# Substitutions in a nanobody against a Vibrio DUF1330 protein

The target is a DUF1330 domain-containing protein from Vibrio.

Target sequence: MTTTYLYIQFKIEDKDAFREYAQRVPETMKIYGGKMIAFNKSPIALHGELSSEACVLQEWPSVNAAKQWQDSPEYAPLKKLRDEKAMSKVKIIPIPAMQ

Starting nanobody, numbered sequentially like the target: QVQLVESGGGPVEAGGSLRLSCAASGRDAGWYTLAWFRQAPGKEREFLSVLFVSSGSTSIADSVKGRFTMSRDPAKITVYLQMNGLKPEDTAVYYCAALDPYVDEDDDLLELAKDWGQGTQVTVSS

Backbone model:
């Protein structure tokens, strides 16, 4: 198994829904070994063009653990809140850790 | 889930100084924005200072600006409140709170705080 980072980009659509999501999501991730490690709500590019979309970095023991969490019953209500209200343009990019 | 433990309170003479500590623990402790509040007897809880995780910047309430400063230990998830020039009206229970990482200086931080430490008593004698 290889430690895998999820680099996630998204647009925040509803501040209150996002706050509810952000408060509740770490407990669902913990069940599957996941951890929030970085967040930037308005990144500024050091080089190149970047949208003003928010980004998060998560750490997982494997890509399979992240997939299990994504499809889990514990995350399902938050996934619905994410997609229906809190966020749009969600992109999730797995990046395996180098040995 | 974040666990917050305040320490460093106690009795102090007017004009004195104290440094409070708030140790945050848990796997996701770095996810949360940390803030200091206080509550004097019979009063509402009052915002004092915040260190925003999304930017690393700090904000200090006008009522204590110039006397109180907030800092963090770069090696661990511990924030400090340095309190100088203490006055009897600073007597209160001092609380550390955790807020979601999206909060900023335009938000009502007291309304949004959900996780609190048990508090540490500061008593300033005249």
């Amino acid at each position: 198994m290889t430690t895998t980072y999820l680099y996630i980009q998204f647009k925040i659509e509803d501040k209150d829904a996002f706050r509810e999501y952000a408060q509740r999501v770490p407990e669902t991730m913990k069940i599957y070994g996941g951890k929030m490690i970085a967040f930037n709500k308005s990144p500024i590019a050091l080089h190149g063009e970047l949208s003003s979309e928010a980004c998060v970095l998560q750490e997982w023991p494997s890509v399979n653990a992240a997939k299990q969490w994504q499809d889990s019953p514990e995350y399902a209500p938050l996934k619905k809140l994410r997609d229906e209200k809190a966020m749009s343009k969600v992109k999730i990019i797995p990046i395996p850790a180098m040995q | 889930q974040v666990q917050l433990v305040e320490s460093g309170g106690g009795p102090v003479e007017a004009g004195g100084s104290l440094r409070l500590s708030c140790a945050a623990s848990g796997r996701d402790a770095g996810w949360y924005t940390l803030a200091w509040f206080r509550q004097a007897p019979g009063k509402e809880r009052e915002f004092l200072s915040v260190l925003f995780v999304s930017s690393g910047s700090t904000s200090i309430a006008d009522s204590v600006k110039g006397r109180f400063t907030m800092s963090r230990d770069p090696a661990k998830i511990t924030v400090y409140l340095q309190m100088n020039g203490l006055k009897p009206e600073d007597t209160a229970v001092y609380y550390c709170a955790a807020l979601d990482p999206y909060v900023d200086e335009d938000d009502d931080l007291l309304e949004l705080a959900k996780d609190w430490g048990q508090g540490t008593q500061v008593t300033v004698s005249s």

Every structure and binding outcome described here is a computational prediction rather than a measurement.

## 1. W31Y

The binder's W31, in CDR1, hydrogen-bonds to the backbone of target A22 and rests against target M36 and F39. With tyrosine in its place, the modelled interaction gets weaker. The candidate has no reliable docking position, which suggests that a smaller ring with a differently placed donor cannot do both of the indole's jobs.

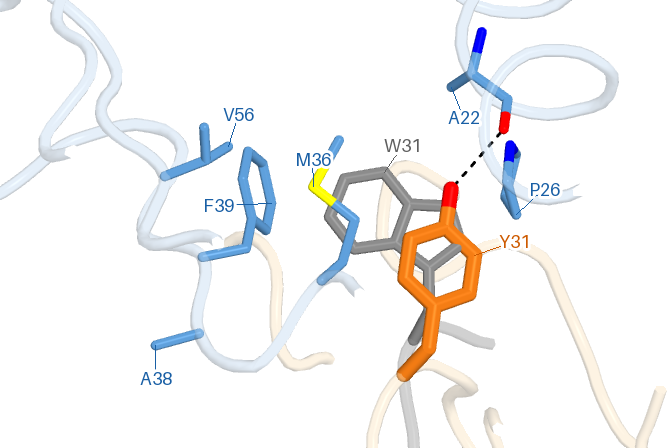
W31Y beside target A22, P26, M36, A38, F39 and V56, with the old side chain gray, the new one orange and target residues blue. In every panel, a dashed line is a polar contact in that particular model; some don't hold up in repeat predictions, and the text doesn't count them.

## 2. Y32G

Next along CDR1, Y32 only grazes target Q23. Replacing it with glycine brings a predicted loss, and the binding mode becomes uncertain. So little contact is at stake that the ring may matter mainly for holding the loop in shape.

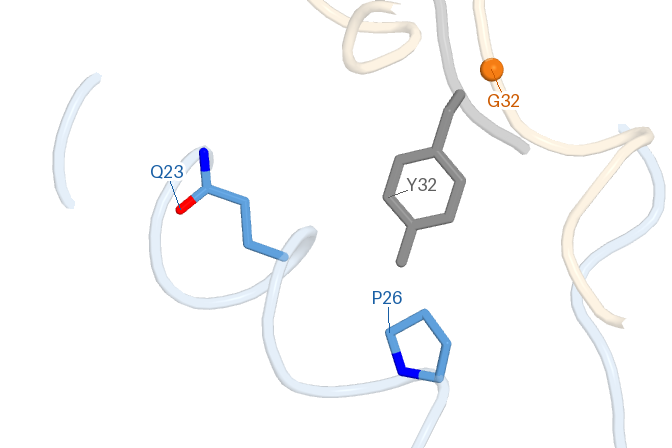
Y32G near target Q23 and P26.

## 3. P101K

In CDR3, P101 lightly touches target A22 and F39. The lysine candidate is expected to be a weaker binder and cannot be placed with confidence. Lysine probably loosens a backbone that proline restrains, while bringing charge to a nonpolar spot.

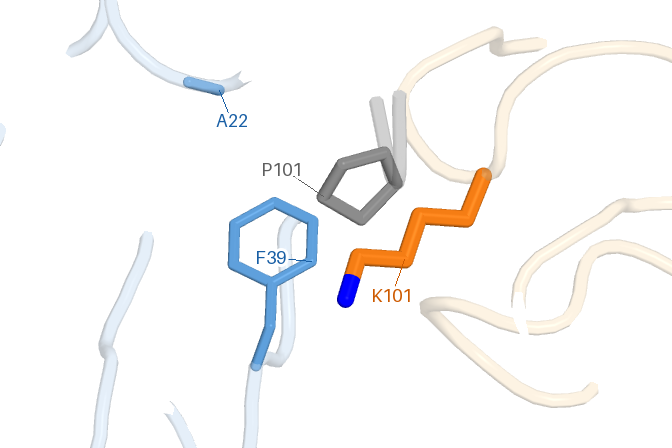
P101K beside target A22 and F39.

## 4. S54G and P101I

This candidate changes S54, a CDR2 residue lying against target F39, together with P101, which brushes target A22 and F39. The modelled interaction weakens, and no dependable complex emerges. Both substitutions could make their loops more flexible, but their effects cannot be separated.

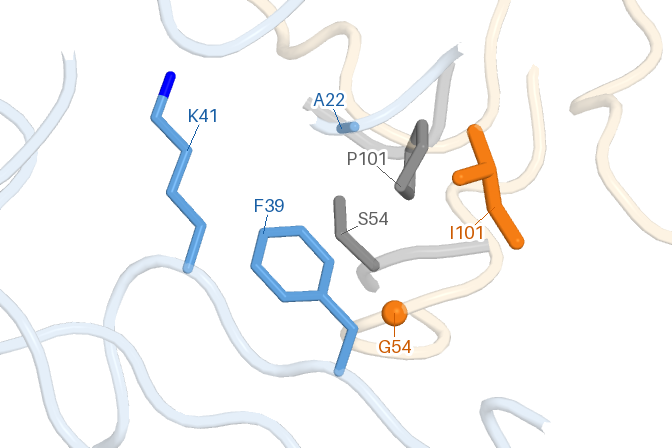
S54G and P101I with target A22, F39 and K41.

## 5. R27F

R27, in CDR1, makes only glancing contact with target K30, G33, G34 and K35. Phenylalanine here gives a predicted gain, and R27F is carried forward. The ring settles against target K30. It likely benefits from the hydrocarbon stem of that lysine, and it removes a positive charge from beside two target lysines.

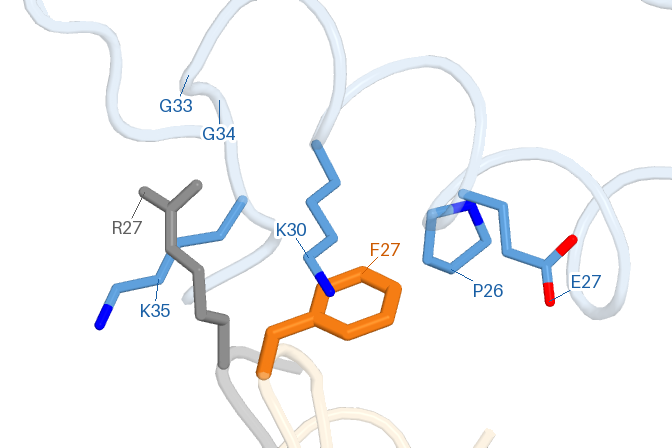
R27F among target P26, E27, K30, G33, G34 and K35.

## 6. V53T

CDR2's V53 just reaches target F39. When it becomes threonine, the modelled interaction gets weaker. T53 has no lasting contact with the target. Binder Y102 gains packing on target F39, but binder P101 loses it, and binder W31 no longer packs on target A22. A polar group at 53 may unsettle the neighboring loops.

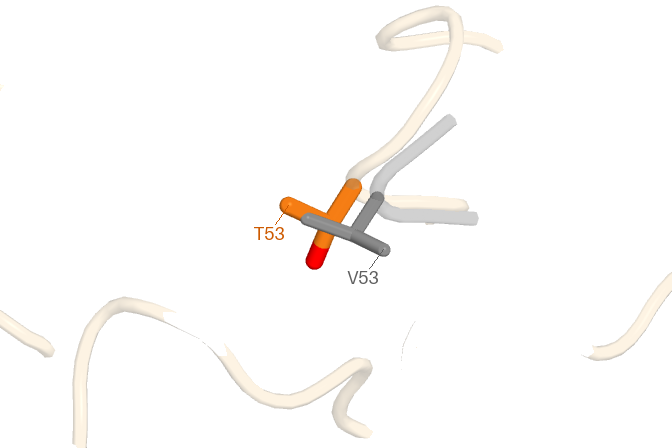
V53T, with no target residue close enough to be drawn.

## 7. Y32R and S54Y

Y32 skims target Q23, while S54 sits against target F39 and K41 in the best design so far. Changing both is expected to make a weaker binder. R32 finds no stable partner, and Y54 touches the same residues as serine. Two hydrogen bonds disappear, from binder W31 to target A22 and from the backbone of binder Y102 to target K41. Either substitution could have shifted the fit.

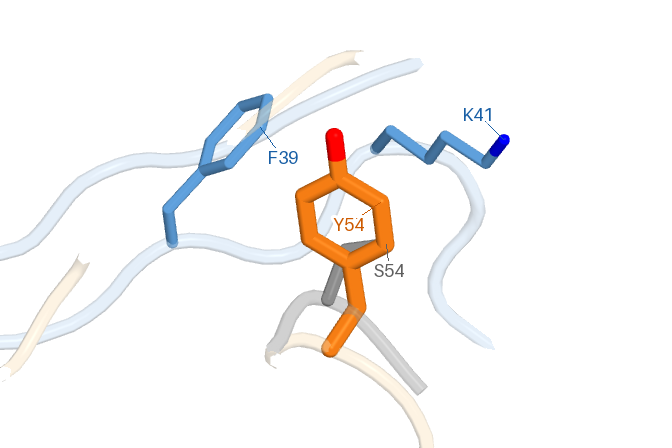
S54Y against target F39 and K41.

## 8. V103I and L112D

Both positions are in CDR3, where V103 is at the fringe of target R19 and K41, and L112 leans on target R19. The result is a large predicted loss, with no convincing bound arrangement. Aspartate might seem a natural partner for arginine, but it gives up leucine's nonpolar surface and adds charge to an already acidic loop. The bulkier I103 may also contribute.

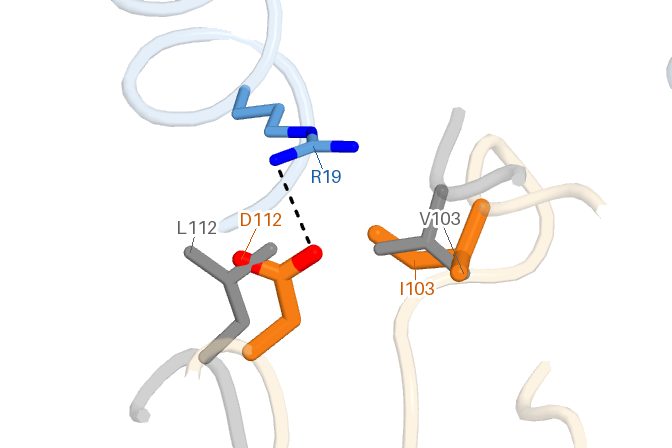
L112D and V103I, shown with target R19.

## 9. D107K

D107, in CDR3, forms salt bridges with target K15 and R19. On reversing its charge, the modelled interaction gets much weaker. The nanobody has no well-defined position on the target, plausibly because two attractions have become repulsions.

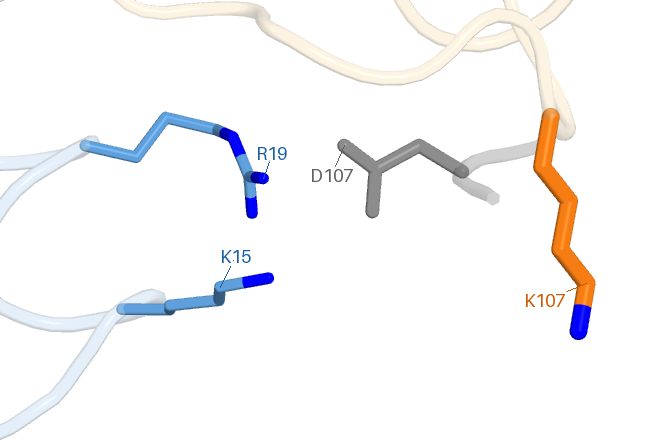
D107K facing target K15 and R19.

## 10. D28N and D100E

D28 in CDR1 touches target P26, and D100 in CDR3 packs and forms a salt bridge with target R19. This candidate is expected to be a stronger binder, so both substitutions join F27 in the best design so far.

N28 lies against target K35 and M36 and hydrogen-bonds to the M36 backbone, a role that suits an amide able to donate as well as accept. The longer E100 packs on target R19 and Q23 and hydrogen-bonds to Q23. Binder Y102 gains contact with target F39, and its backbone hydrogen bond moves from target K41 to R19. The gain belongs to the pair, since neither substitution is tested alone.

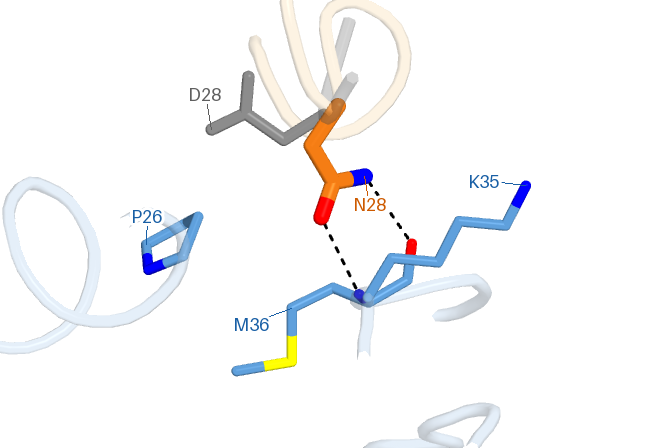
D28N near target P26, K35 and M36.

## 11. F27V and N28I

F27 now rests on target P26, K30 and K35, and N28 holds the backbone of target M36 while touching K35. Two branched aliphatic residues in their place produce a large predicted loss. V27 has no consistent contact, and I28 touches only target P26. Binder W31, S54 and P101 each lose a contact too, although S54 picks up target N40. Hydrophobicity alone does not seem to replace the ring's reach and the amide's hydrogen bond.

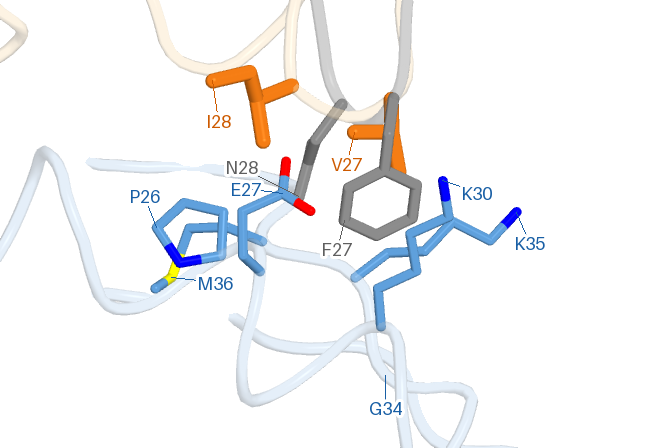
F27V and N28I with target P26, E27, K30, G34, K35 and M36.

## 12. F27Y

Here a hydroxyl is added to F27, the ring lying on target P26, K30 and K35. The modelled interaction is essentially unchanged, and phenylalanine stays. Y27 packs on target K30, G34 and K35 and hydrogen-bonds to the G34 backbone. That bond may simply offset the lost contact with P26 and the cost of taking a hydroxyl out of water.

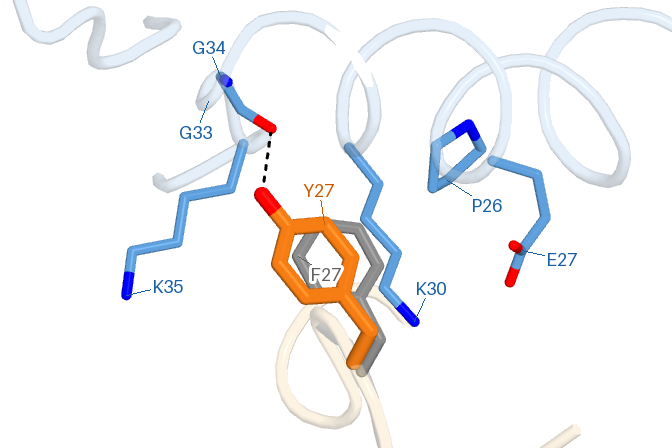
F27Y among target P26, E27, K30, G33, G34 and K35.

## 13. F27R

This substitution trades the same ring, with its contacts to target P26, K30 and K35, for the original arginine. A weaker binder is expected. R27 packs on both target lysines and hydrogen-bonds to the backbones of target G33 and G34. However, binder N28, W31 and S54 lose packing on target M36, P26 and F39, respectively. The extra hydrogen bonds apparently do not pay for poorer packing and like charges close together.

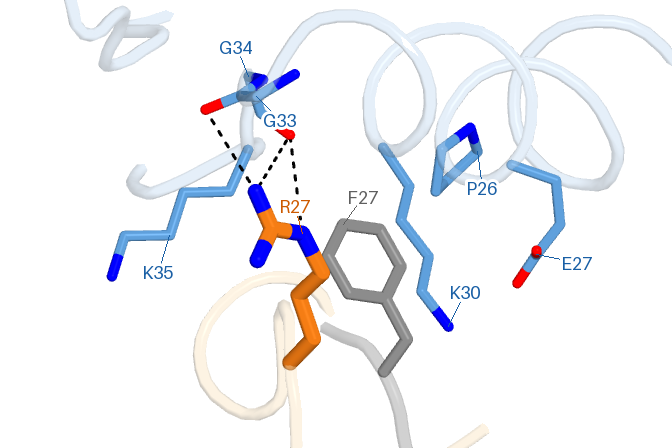
F27R among target P26, E27, K30, G33, G34 and K35.

## 14. D107Y

D107, the salt-bridge partner of target K15 and R19, is exchanged for a neutral aromatic residue. The predicted loss is large, and the complex cannot be modelled with confidence. Since lysine and tyrosine fare similarly here, the missing negative charge is the likely common cause.

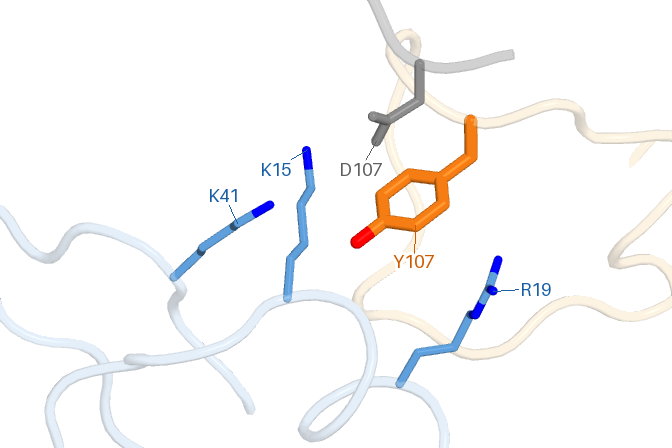
D107Y near target K15, R19 and K41.

## 15. V53L

V53, in marginal contact with target F39, is enlarged to leucine. The modelled interaction weakens. L53 does not hold any target contact, and binder S54 slips from target F39 and K41 toward N40. Together with the threonine result, this suggests that CDR2 is best positioned by a residue with both valine's shape and its nonpolar character.

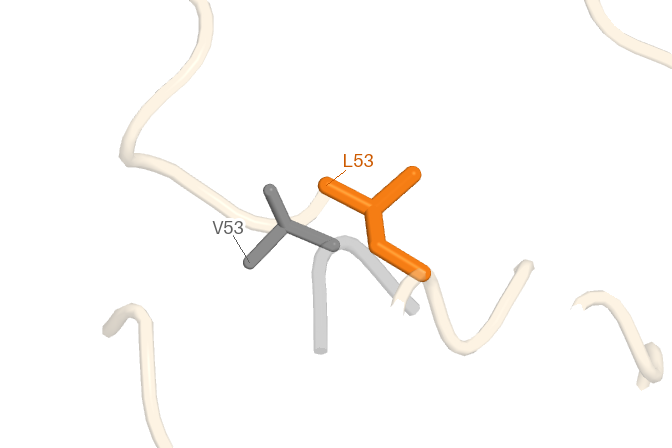
V53L, with no target residue within drawing range.

## 16. L109F

L109, in CDR3, has no persistent contact with the target. With phenylalanine the modelled interaction gets stronger, and L109F is kept. F109 makes no steady contact either, so the contacts do not explain the gain. The ring might support the loop from within the nanobody, but that is conjecture.

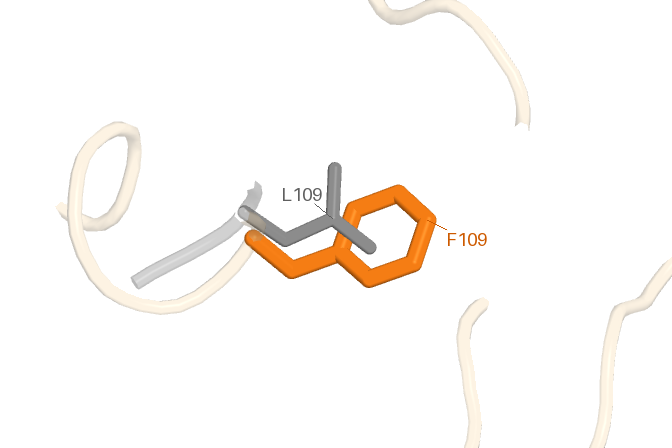
L109F, with no target residue near enough to show.

## 17. D104Y

D104, in CDR3, makes salt bridges with target K15 and K41. The tyrosine candidate is expected to be a much weaker binder. It has no trustworthy docked structure, probably because a bulky neutral ring cannot replace a carboxylate shared by two lysines.

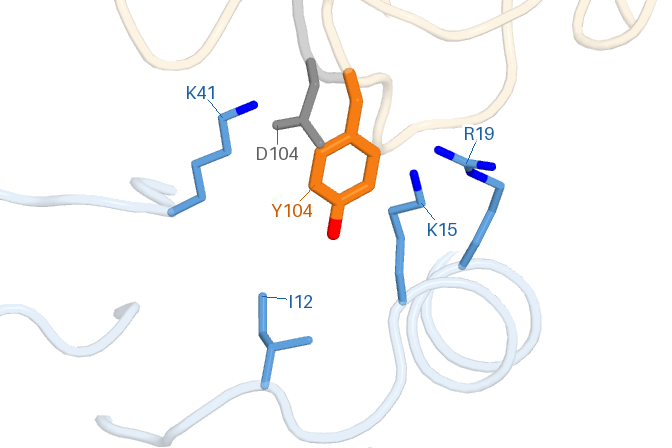
D104Y near target I12, K15, R19 and K41.

## 18. Y32F

Y32 sits at the edge of target Q23 and P26. Removing its hydroxyl yields neither a predicted gain nor a loss, and tyrosine is retained. F32 still grazes target Q23, and binder E100 regains its packing and hydrogen bond there. Set beside the glycine result, this suggests that the ring matters and the hydroxyl is dispensable.

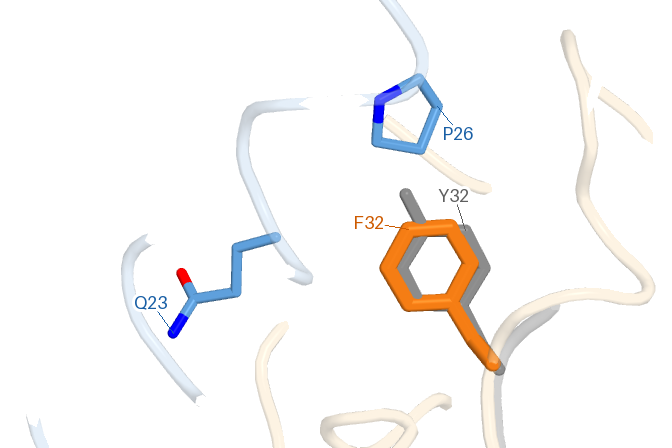
Y32F near target Q23 and P26.

## The resulting design

The best design overall carries R27F, D28N, D100E and L109F. It is expected to be a much stronger binder than the starting nanobody, and its interface is predicted with confidence.

Final sequence: QVQLVESGGGPVEAGGSLRLSCAASGFNAGWYTLAWFRQAPGKEREFLSVLFVSSGSTSIADSVKGRFTMSRDPAKITVYLQMNGLKPEDTAVYYCAALEPYVDEDDDFLELAKDWGQGTQVTVSS

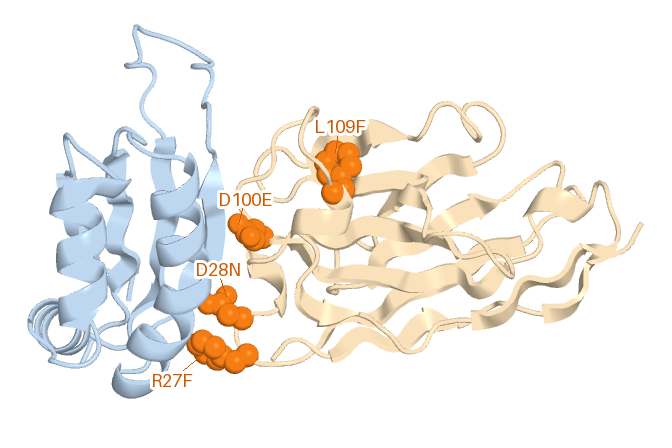
The whole final complex, with the target pale blue, the binder pale orange and side chains that differ from the start as orange spheres.

## What the predictions favor

The predictions favor an acidic CDR3 facing the target's basic residues. In the final model, binder D104 pairs with target K15 and K41, D107 with K15 and R19, and E100 with R19. Binder L112 also packs on target R19, and binder Y102 spans target I12, K15, F18, R19, F39 and K41, although Y102 is never varied.

The target's nonpolar patch suits tryptophan at binder position 31, which covers target A22, P26, M36, F39 and V56 and hydrogen-bonds to the A22 backbone. Binder P101 and S54 flank target F39. Near target K30 and K35, the models prefer phenylalanine or tyrosine at binder position 27. Asparagine at 28 reaches the backbone of target M36, though its benefit is seen only together with E100.

Binder positions with little direct contact also count: the predictions favor an aromatic ring at 32, valine at 53 and phenylalanine at 109. They argue against removing the acids at 104 or 107, replacing W31 or P101, and putting a positive charge at 27. An added hydrogen bond is not enough reason to keep a substitution, especially when packing is lost around it.